Researcher: Which surface of the target does this minibinder cover?

Modeller: A patch made mostly of loops, with exposed hydrophobic side chains and charged residues nearby, on the bacterial tRNA threonylcarbamoyladenosine biosynthesis protein TsaE. All structures and binding effects here are computed predictions, with none measured in a laboratory.

Researcher: The target sequence is: MTAFDLDLPDLDATMRLGAALARRMHVGDVIALHGDLGAGKTELARAIIRAAMGDGELIVPSPTFTLVETYDTPAGAIWHFDLYRIDTPDQVWELGLEEALADGVTLIEWPQRLGGLLPARRLDLTLSIAAADALRGSLSGDATWVRRLEALAAELTHG

The 79-residue starting binder, our current lead, is: PSLREVQYTFADMLRRAYPEFRGNLYAINTFRDALFAAYDAFKAGKTEREVYRTLYDNLQGLPKEIQRRIRRIVEEVLQ

Predicted structure:
Amino acid sequence: MTAFDLDLPDLDATMRLGAALARRMHVGDVIALHGDLGAGKTELARAIIRAAMGDGELIVPSPTFTLVETYDTPAGAIWHFDLYRIDTPDQVWELGLEEALADGVTLIEWPQRLGGLLPARRLDLTLSIAAADALRGSLSGDATWVRRLEALAAELTHG
Amino acid sequence: PSLREVQYTFADMLRRAYPEFRGNLYAINTFRDALFAAYDAFKAGKTEREVYRTLYDNLQGLPKEIQRRIRRIVEEVLQ
């Protein structure tokens, strides 16, 4: 189910999207971040994590080589996965996905690497490059995201 | 250097490359692939010299200006 599209003309727009998502995330949520390298996936994940931590200057290392990074926020744990170099989908269990789903919010870059292990109950967020300094986002979620996507659209696309 | 240190060092190199090469997917993808080749060399027990030789050898397909800018990023992170 596709909820809406939005323009992300600069980093501030990405930060606003990240903060809006952080306010609406619950334990057990999965946000699948789709897009090519450089399309802003890690920037958005950083924005979400910083907003959830209440620290806009928090150092948020990319999990490109570690495959996973975790953050203890006041509202619960955030698990940030980058699965580009995962060897097999089942490796995700050794990285802690089961714990992430039970106890936290899961942000997944390169979610197609999971194949059938990608949870059906999720938000899909696709980022693409619109221009040199601008991105475009598309948000689509399952039934558990319907009302939250309506709230996000009202906040981010109408003012 | 420990495995963890190399992981964070290489991730930092990529982080710095994104604003430098925004919109140039060929350059960013080539650099990422070169970093993974270097990372694989490190895990295989290669020397630091061999690791960075692997990195730079994998950049040979890029324009020389782009290679110089990537080398600057690498050197800044390693200083």

How do they meet?

Modeller: Binder Gln7 and Phe10 in helix 1 and Phe36 and Tyr39 in helix 2 gather around target Phe65. Binder Tyr18, Ile28 and Arg32 cover target Leu37. Binder Tyr8 hydrogen-bonds to target Glu69, and binder Asp40 forms a salt bridge with target Arg85.

Researcher: What does the binder swap Leu14Met do in helix 1?

Modeller: It comes out behind in the prediction. Leu14 only grazes target Thr64, and the mutant has no reliable pose, so the cause is unclear.

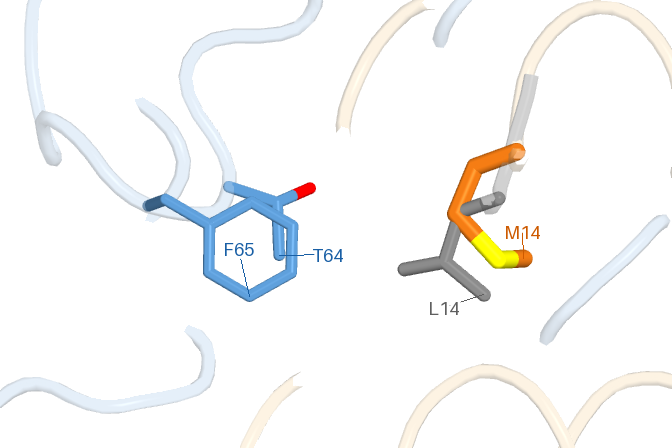
Leu14Met beside target Thr64 and Phe65, with the old side chain gray, the new one orange and target residues blue. These views use one predicted model apiece and draw its polar contacts as dashes; only those that persist from model to model count as bonds in the text.

Researcher: And Arg22Glu in the binder's loop, with Arg32Ala in helix 2?

Modeller: The predicted effect is negative. Arg22 rests on target Ala132, while Arg32 lies against target Leu37 and Tyr84 and hydrogen-bonds to the tyrosine. Alanine cannot make that bond, but the mutant's placement is uncertain and either swap could be responsible.

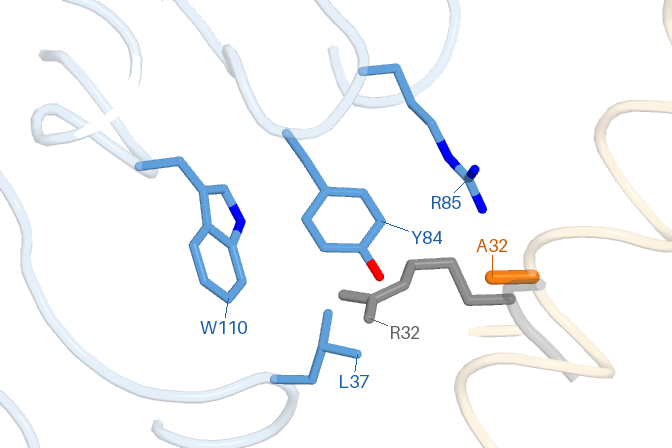
Arg32Ala with target Leu37, Tyr84, Arg85 and Trp110.

Researcher: What about Arg4Glu in helix 1, with Arg32Lys?

Modeller: This mutant is less likely to bind, by the model, and lacks a dependable pose. Arg4 brushes target Thr66 and Glu69, so glutamate there might be repelled. Lysine keeps Arg32's charge but loses its flat, hydrogen-bonding guanidinium group.

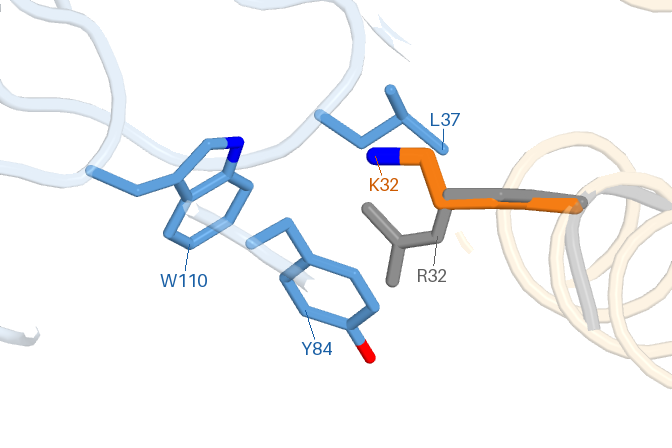
Arg32Lys overlaid on the earlier pose, with target Leu37, Tyr84 and Trp110.

Researcher: How does Phe36Tyr fare?

Modeller: It is predicted to be harmful. Phe36 nestles among target Thr64, Phe65, Tyr84 and Arg85. An added hydroxyl may be hard to accommodate there, though no trustworthy pose confirms it.

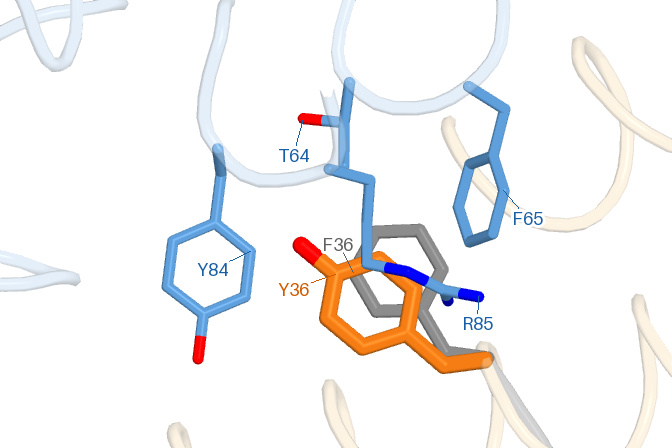
Phe36Tyr overlaid on the earlier pose, with target Thr64, Phe65, Tyr84 and Arg85.

Researcher: And Phe10Met?

Modeller: It is predicted to be harmless, without displacing the current lead. Phe10 leans on target Phe65. Methionine might supply similar hydrophobic cover, but its placement is unresolved.

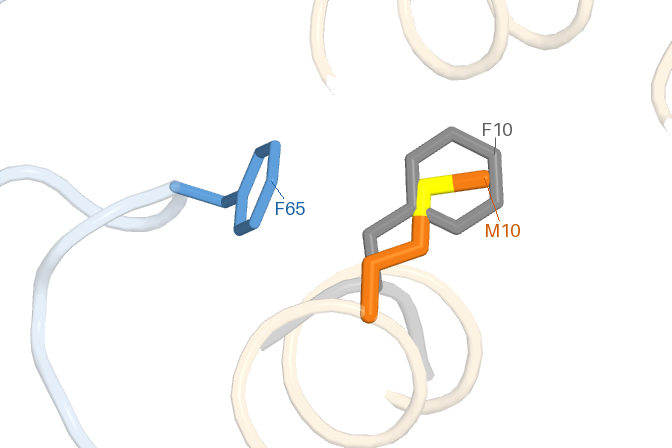
Phe10Met beside target Phe65.

Researcher: What happens with Tyr18Phe in helix 1, plus Arg32Asp?

Modeller: The pair comes out behind in the prediction. Tyr18 covers target Leu37 and Gly38, and phenylalanine retains its ring. Aspartate reverses Arg32's charge and may fall short of target Tyr84. With no reliable pose, the two effects remain entangled.

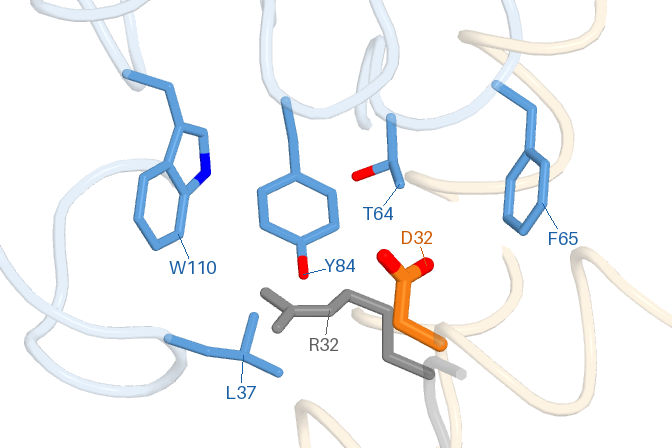
Arg32Asp overlaid on the earlier pose, with target Leu37, Thr64, Phe65, Tyr84 and Trp110.

Researcher: What about Arg4Ser alone?

Modeller: Its predicted effect is negative, and the pose is uncertain. Arg4's faint contact with target Thr66 and Glu69 does little to explain that.

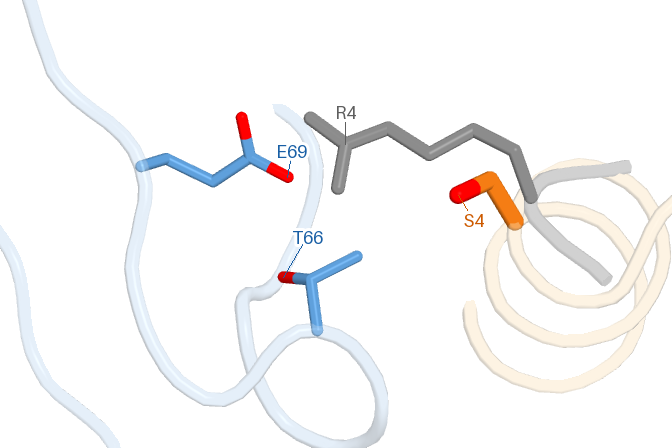
Arg4Ser overlaid on the earlier pose, with target Thr66 and Glu69.

Researcher: And Arg32Glu with Phe36Met?

Modeller: By the model, binding becomes less likely. Both original side chains lie against target Tyr84, so reversing one's charge and removing the other's ring may loosen that patch. The new contacts cannot be established.

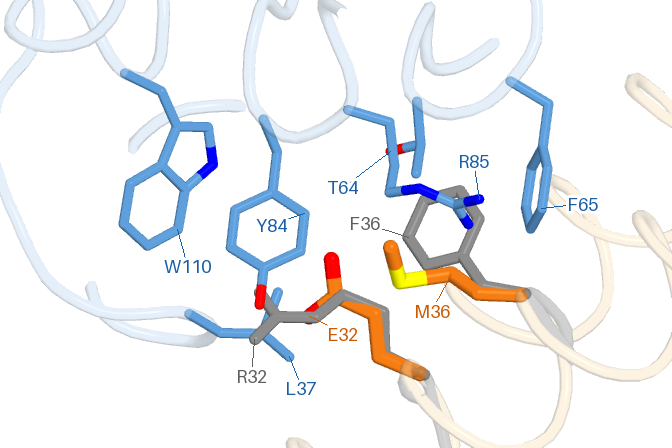
Phe36Met and Arg32Glu overlaid on the earlier pose, with target Leu37, Thr64, Phe65, Tyr84, Arg85 and Trp110.

Researcher: How do Phe10Leu and Tyr39Leu do together?

Modeller: They come out about level in the prediction, so the current lead stays. Both leucines meet target Phe65 as the rings do, suggesting that hydrophobic bulk suffices here without aromaticity.

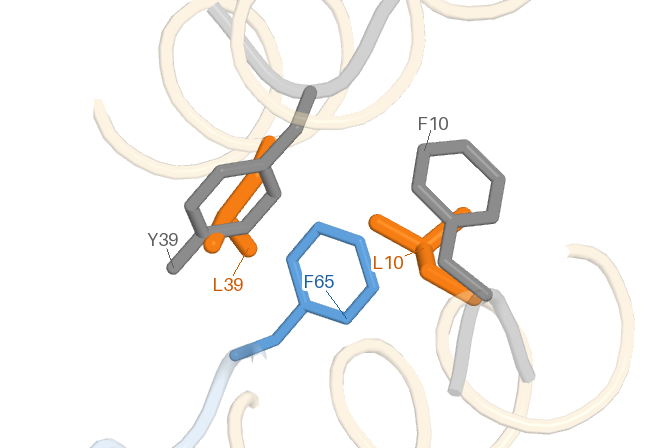
Tyr39Leu and Phe10Leu beside target Phe65.

Researcher: What does Asn29Phe do in helix 2?

Modeller: It is predicted to be harmful. Asn29 just skims target Leu37. A large ring might crowd that spot, but the pose is too uncertain to tell.

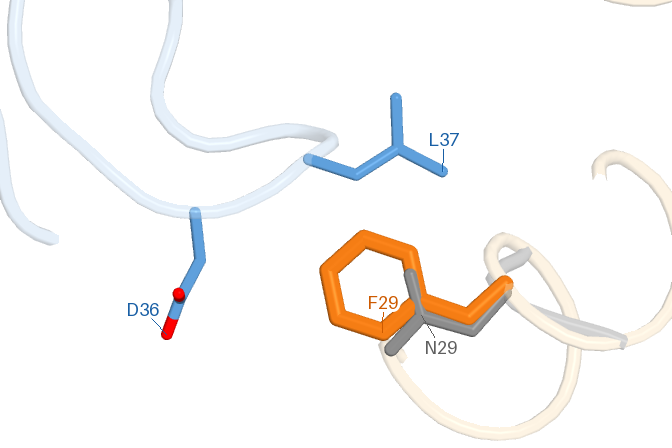
Asn29Phe overlaid on the earlier pose, with target Asp36 and Leu37.

Researcher: And Gln7Tyr?

Modeller: That mutant comes out behind in the prediction, with no settled pose. Gln7 fits against target Phe65 and Thr66, where a rigid ring may fit less well than a slender, flexible amide side chain.

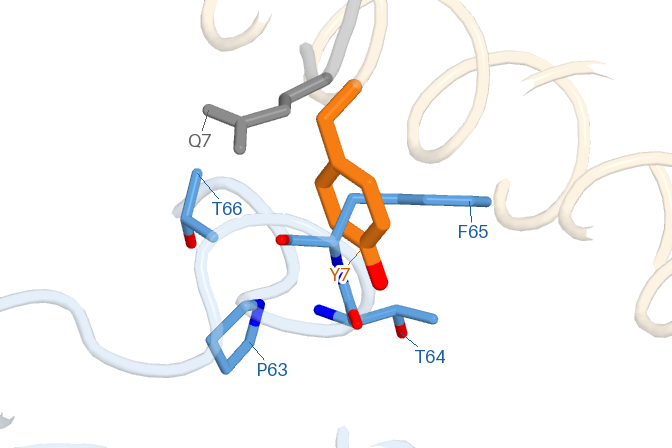
Gln7Tyr overlaid on the earlier pose, with target Pro63, Thr64, Phe65 and Thr66.

Researcher: What about Arg4Gln with Tyr39Met?

Modeller: The predicted effect is about neutral, and neither swap is kept. Gln4 makes no lasting target contact, so Arg4's light touch appears dispensable. Met39 takes over the tyrosine's contact with target Phe65.

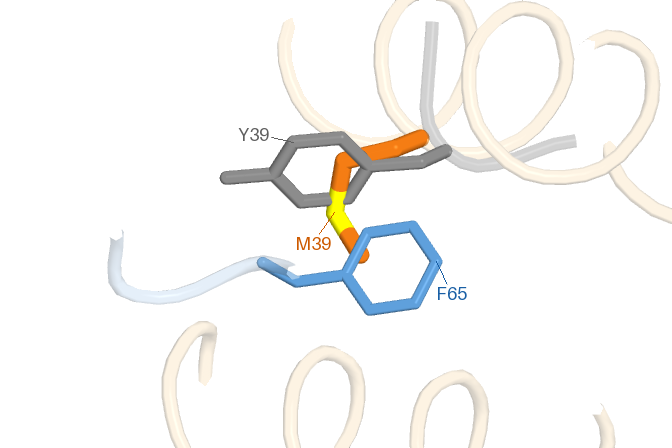
Tyr39Met beside target Phe65.

Researcher: How does Ile28Leu fare in helix 2?

Modeller: It comes out far ahead in the prediction and becomes the current lead. Both isomers touch target Leu37, so the contacts alone don't explain the gain. Leucine branches farther from the backbone and generally suits helices better, which may improve the fit. Binder Arg15 now also sits near target Arg46, a like charge.

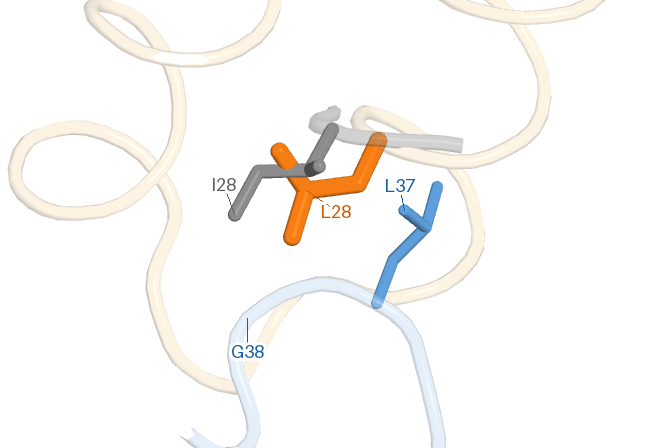
Ile28Leu with target Leu37 and Gly38.

Researcher: What does Leu14Met do on this background?

Modeller: The predicted effect is again negative. Leu14 lightly touches target Leu37 and Thr64, whereas methionine grazes only Leu37. Branched leucine may fill the space better. Binder Arg15 is no longer close to target Arg46, but that does not rescue the mutant.

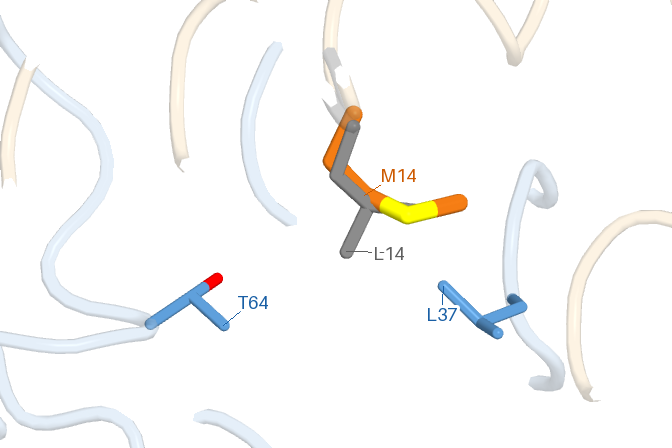
Leu14Met with target Leu37 and Thr64.

Researcher: And Leu14Lys with Asn29Leu?

Modeller: This mutant is far less likely to bind, by the model. Glancing contacts become firmer: Lys14 presses against and hydrogen-bonds to target Thr64, and Leu29 rests on target Leu37. However, binder Arg22 loses contact with target Ile129, and binder Leu25 with target Asp36, while the neighbouring arginines again separate. Confining lysine's charge near hydrophobic residues may cost more than its bond repays, though neither swap is isolated.

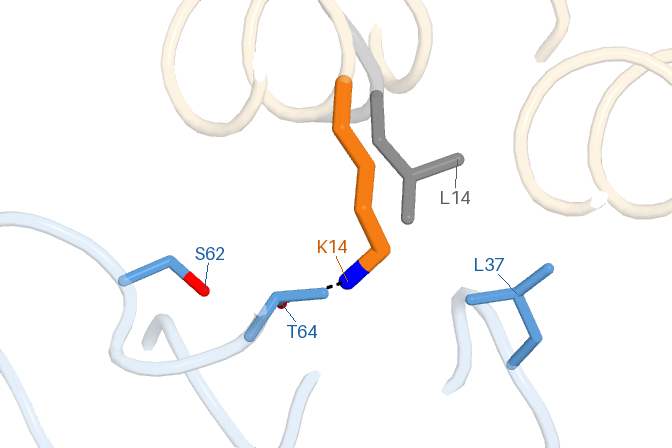
Leu14Lys with target Leu37, Ser62 and Thr64.

Researcher: What about Asp12Phe in helix 1, with Ala27Val in helix 2?

Modeller: Together they are predicted to be very harmful. Neither position steadily touches the target before or after, and binder Arg15 even gains a salt bridge to target Glu43, so contacts don't account for it. The bulkier side chains may disturb the binder's own fold.

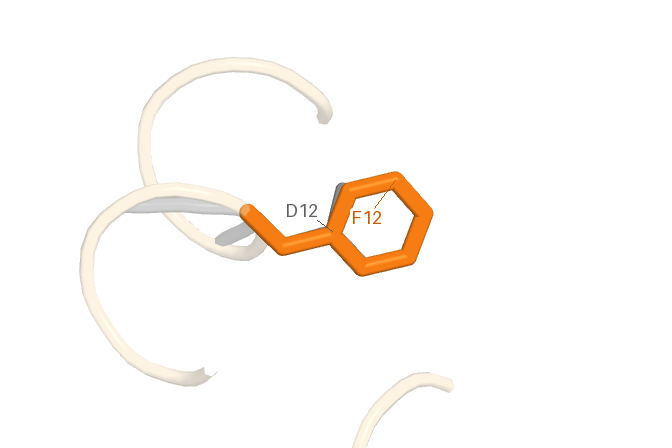
Asp12Phe, with no target residue near enough to draw.

Researcher: And Arg15Asp in helix 1, with Tyr39Leu?

Modeller: The predicted effect is positive, and both swaps join Leu28 in the current lead. Asp15 turns a like-charge encounter with target Arg46 into a salt bridge, while Leu39 keeps the contact with target Phe65. Binder Leu14 now meets Phe65 too, and binder Asp33 hydrogen-bonds to target Tyr84, although binder Arg22 leaves target Ile129. The charge reversal is a plausible cause, but no mutant tests it alone.

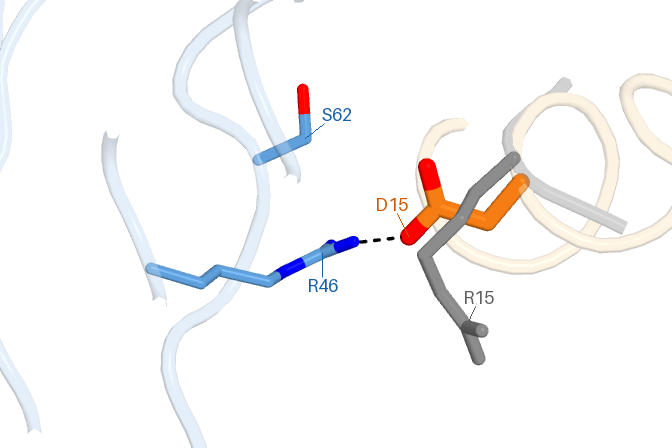
Arg15Asp with target Arg46 and Ser62.

Researcher: What happens with Gln7Ala, plus Asp40Gly in helix 2?

Modeller: They come out far behind in the prediction. In the current lead, Gln7 hydrogen-bonds to the backbone of target Phe65. Alanine still touches that residue but loses the bond and the contact with target Thr66. Glycine gives up the salt bridge to target Arg85 and may loosen the helix. Binder Tyr18 also loses contact with target Gly38.

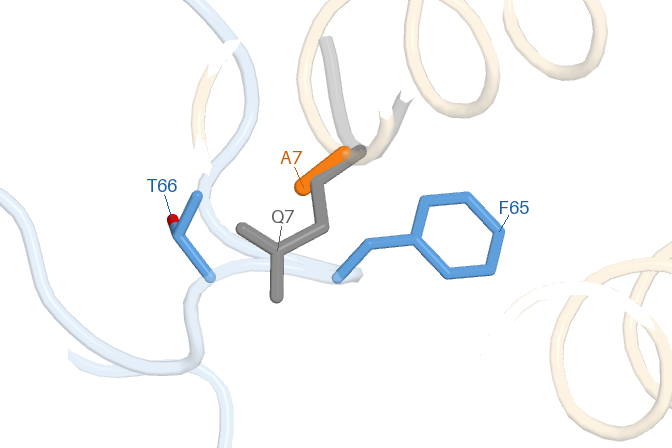
Gln7Ala with target Phe65 and Thr66.

Researcher: And Phe21Tyr in helix 1, with Asn29Glu?

Modeller: They are predicted to be harmless, and are not carried forward. Neither ring at position 21 holds a target contact, and Glu29 skims target Leu37 as asparagine does. Binder Leu25 gains contact with target Leu37, without evident benefit.

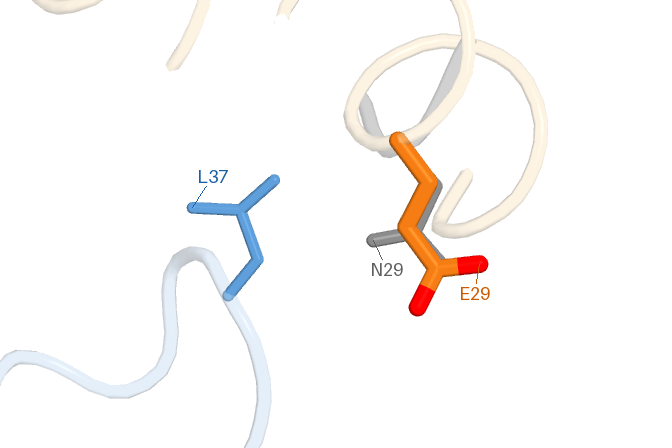
Asn29Glu beside target Leu37.

Researcher: Which design is best overall?

Modeller: The one carrying Arg15Asp, Ile28Leu and Tyr39Leu, which comes out far ahead of the start in the prediction and has a confidently modelled interface. Its sequence is: PSLREVQYTFADMLDRAYPEFRGNLYALNTFRDALFAALDAFKAGKTEREVYRTLYDNLQGLPKEIQRRIRRIVEEVLQ

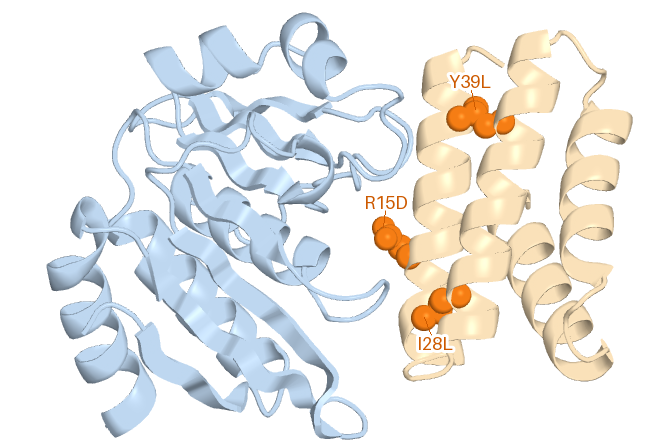
The whole final complex, with the target pale blue, the binder pale orange and side chains that differ from the start as orange spheres.

Researcher: So what does this target want from a binder?

Modeller: The predictions favor close hydrophobic cover for target Phe65 and Leu37. Around the phenylalanine, that means binder Phe36 and Leu14, supported by Ala11 and Leu35, while positions 10 and 39 accept their original rings, leucine or methionine. Against target Leu37, they strongly favor leucine over isoleucine at binder position 28, alongside Tyr18 and Arg32.

The favored design surrounds this core with matched polar partners: binder Gln7 for the backbone of target Phe65, binder Tyr8 for target Glu69, binder Arg32 and Asp33 for target Tyr84, and binder Asp15 and Asp40 for target Arg46 and Arg85, respectively.

In the binder, the predictions disfavor tyrosine at 7 or 36, methionine at 14, phenylalanine at 29 and serine at 4. Paired swaps, where blame is less certain, also caution against replacing Arg32, combining Lys14 with Leu29, trimming Gln7 and Asp40, or adding hydrophobic bulk at 12 and 27.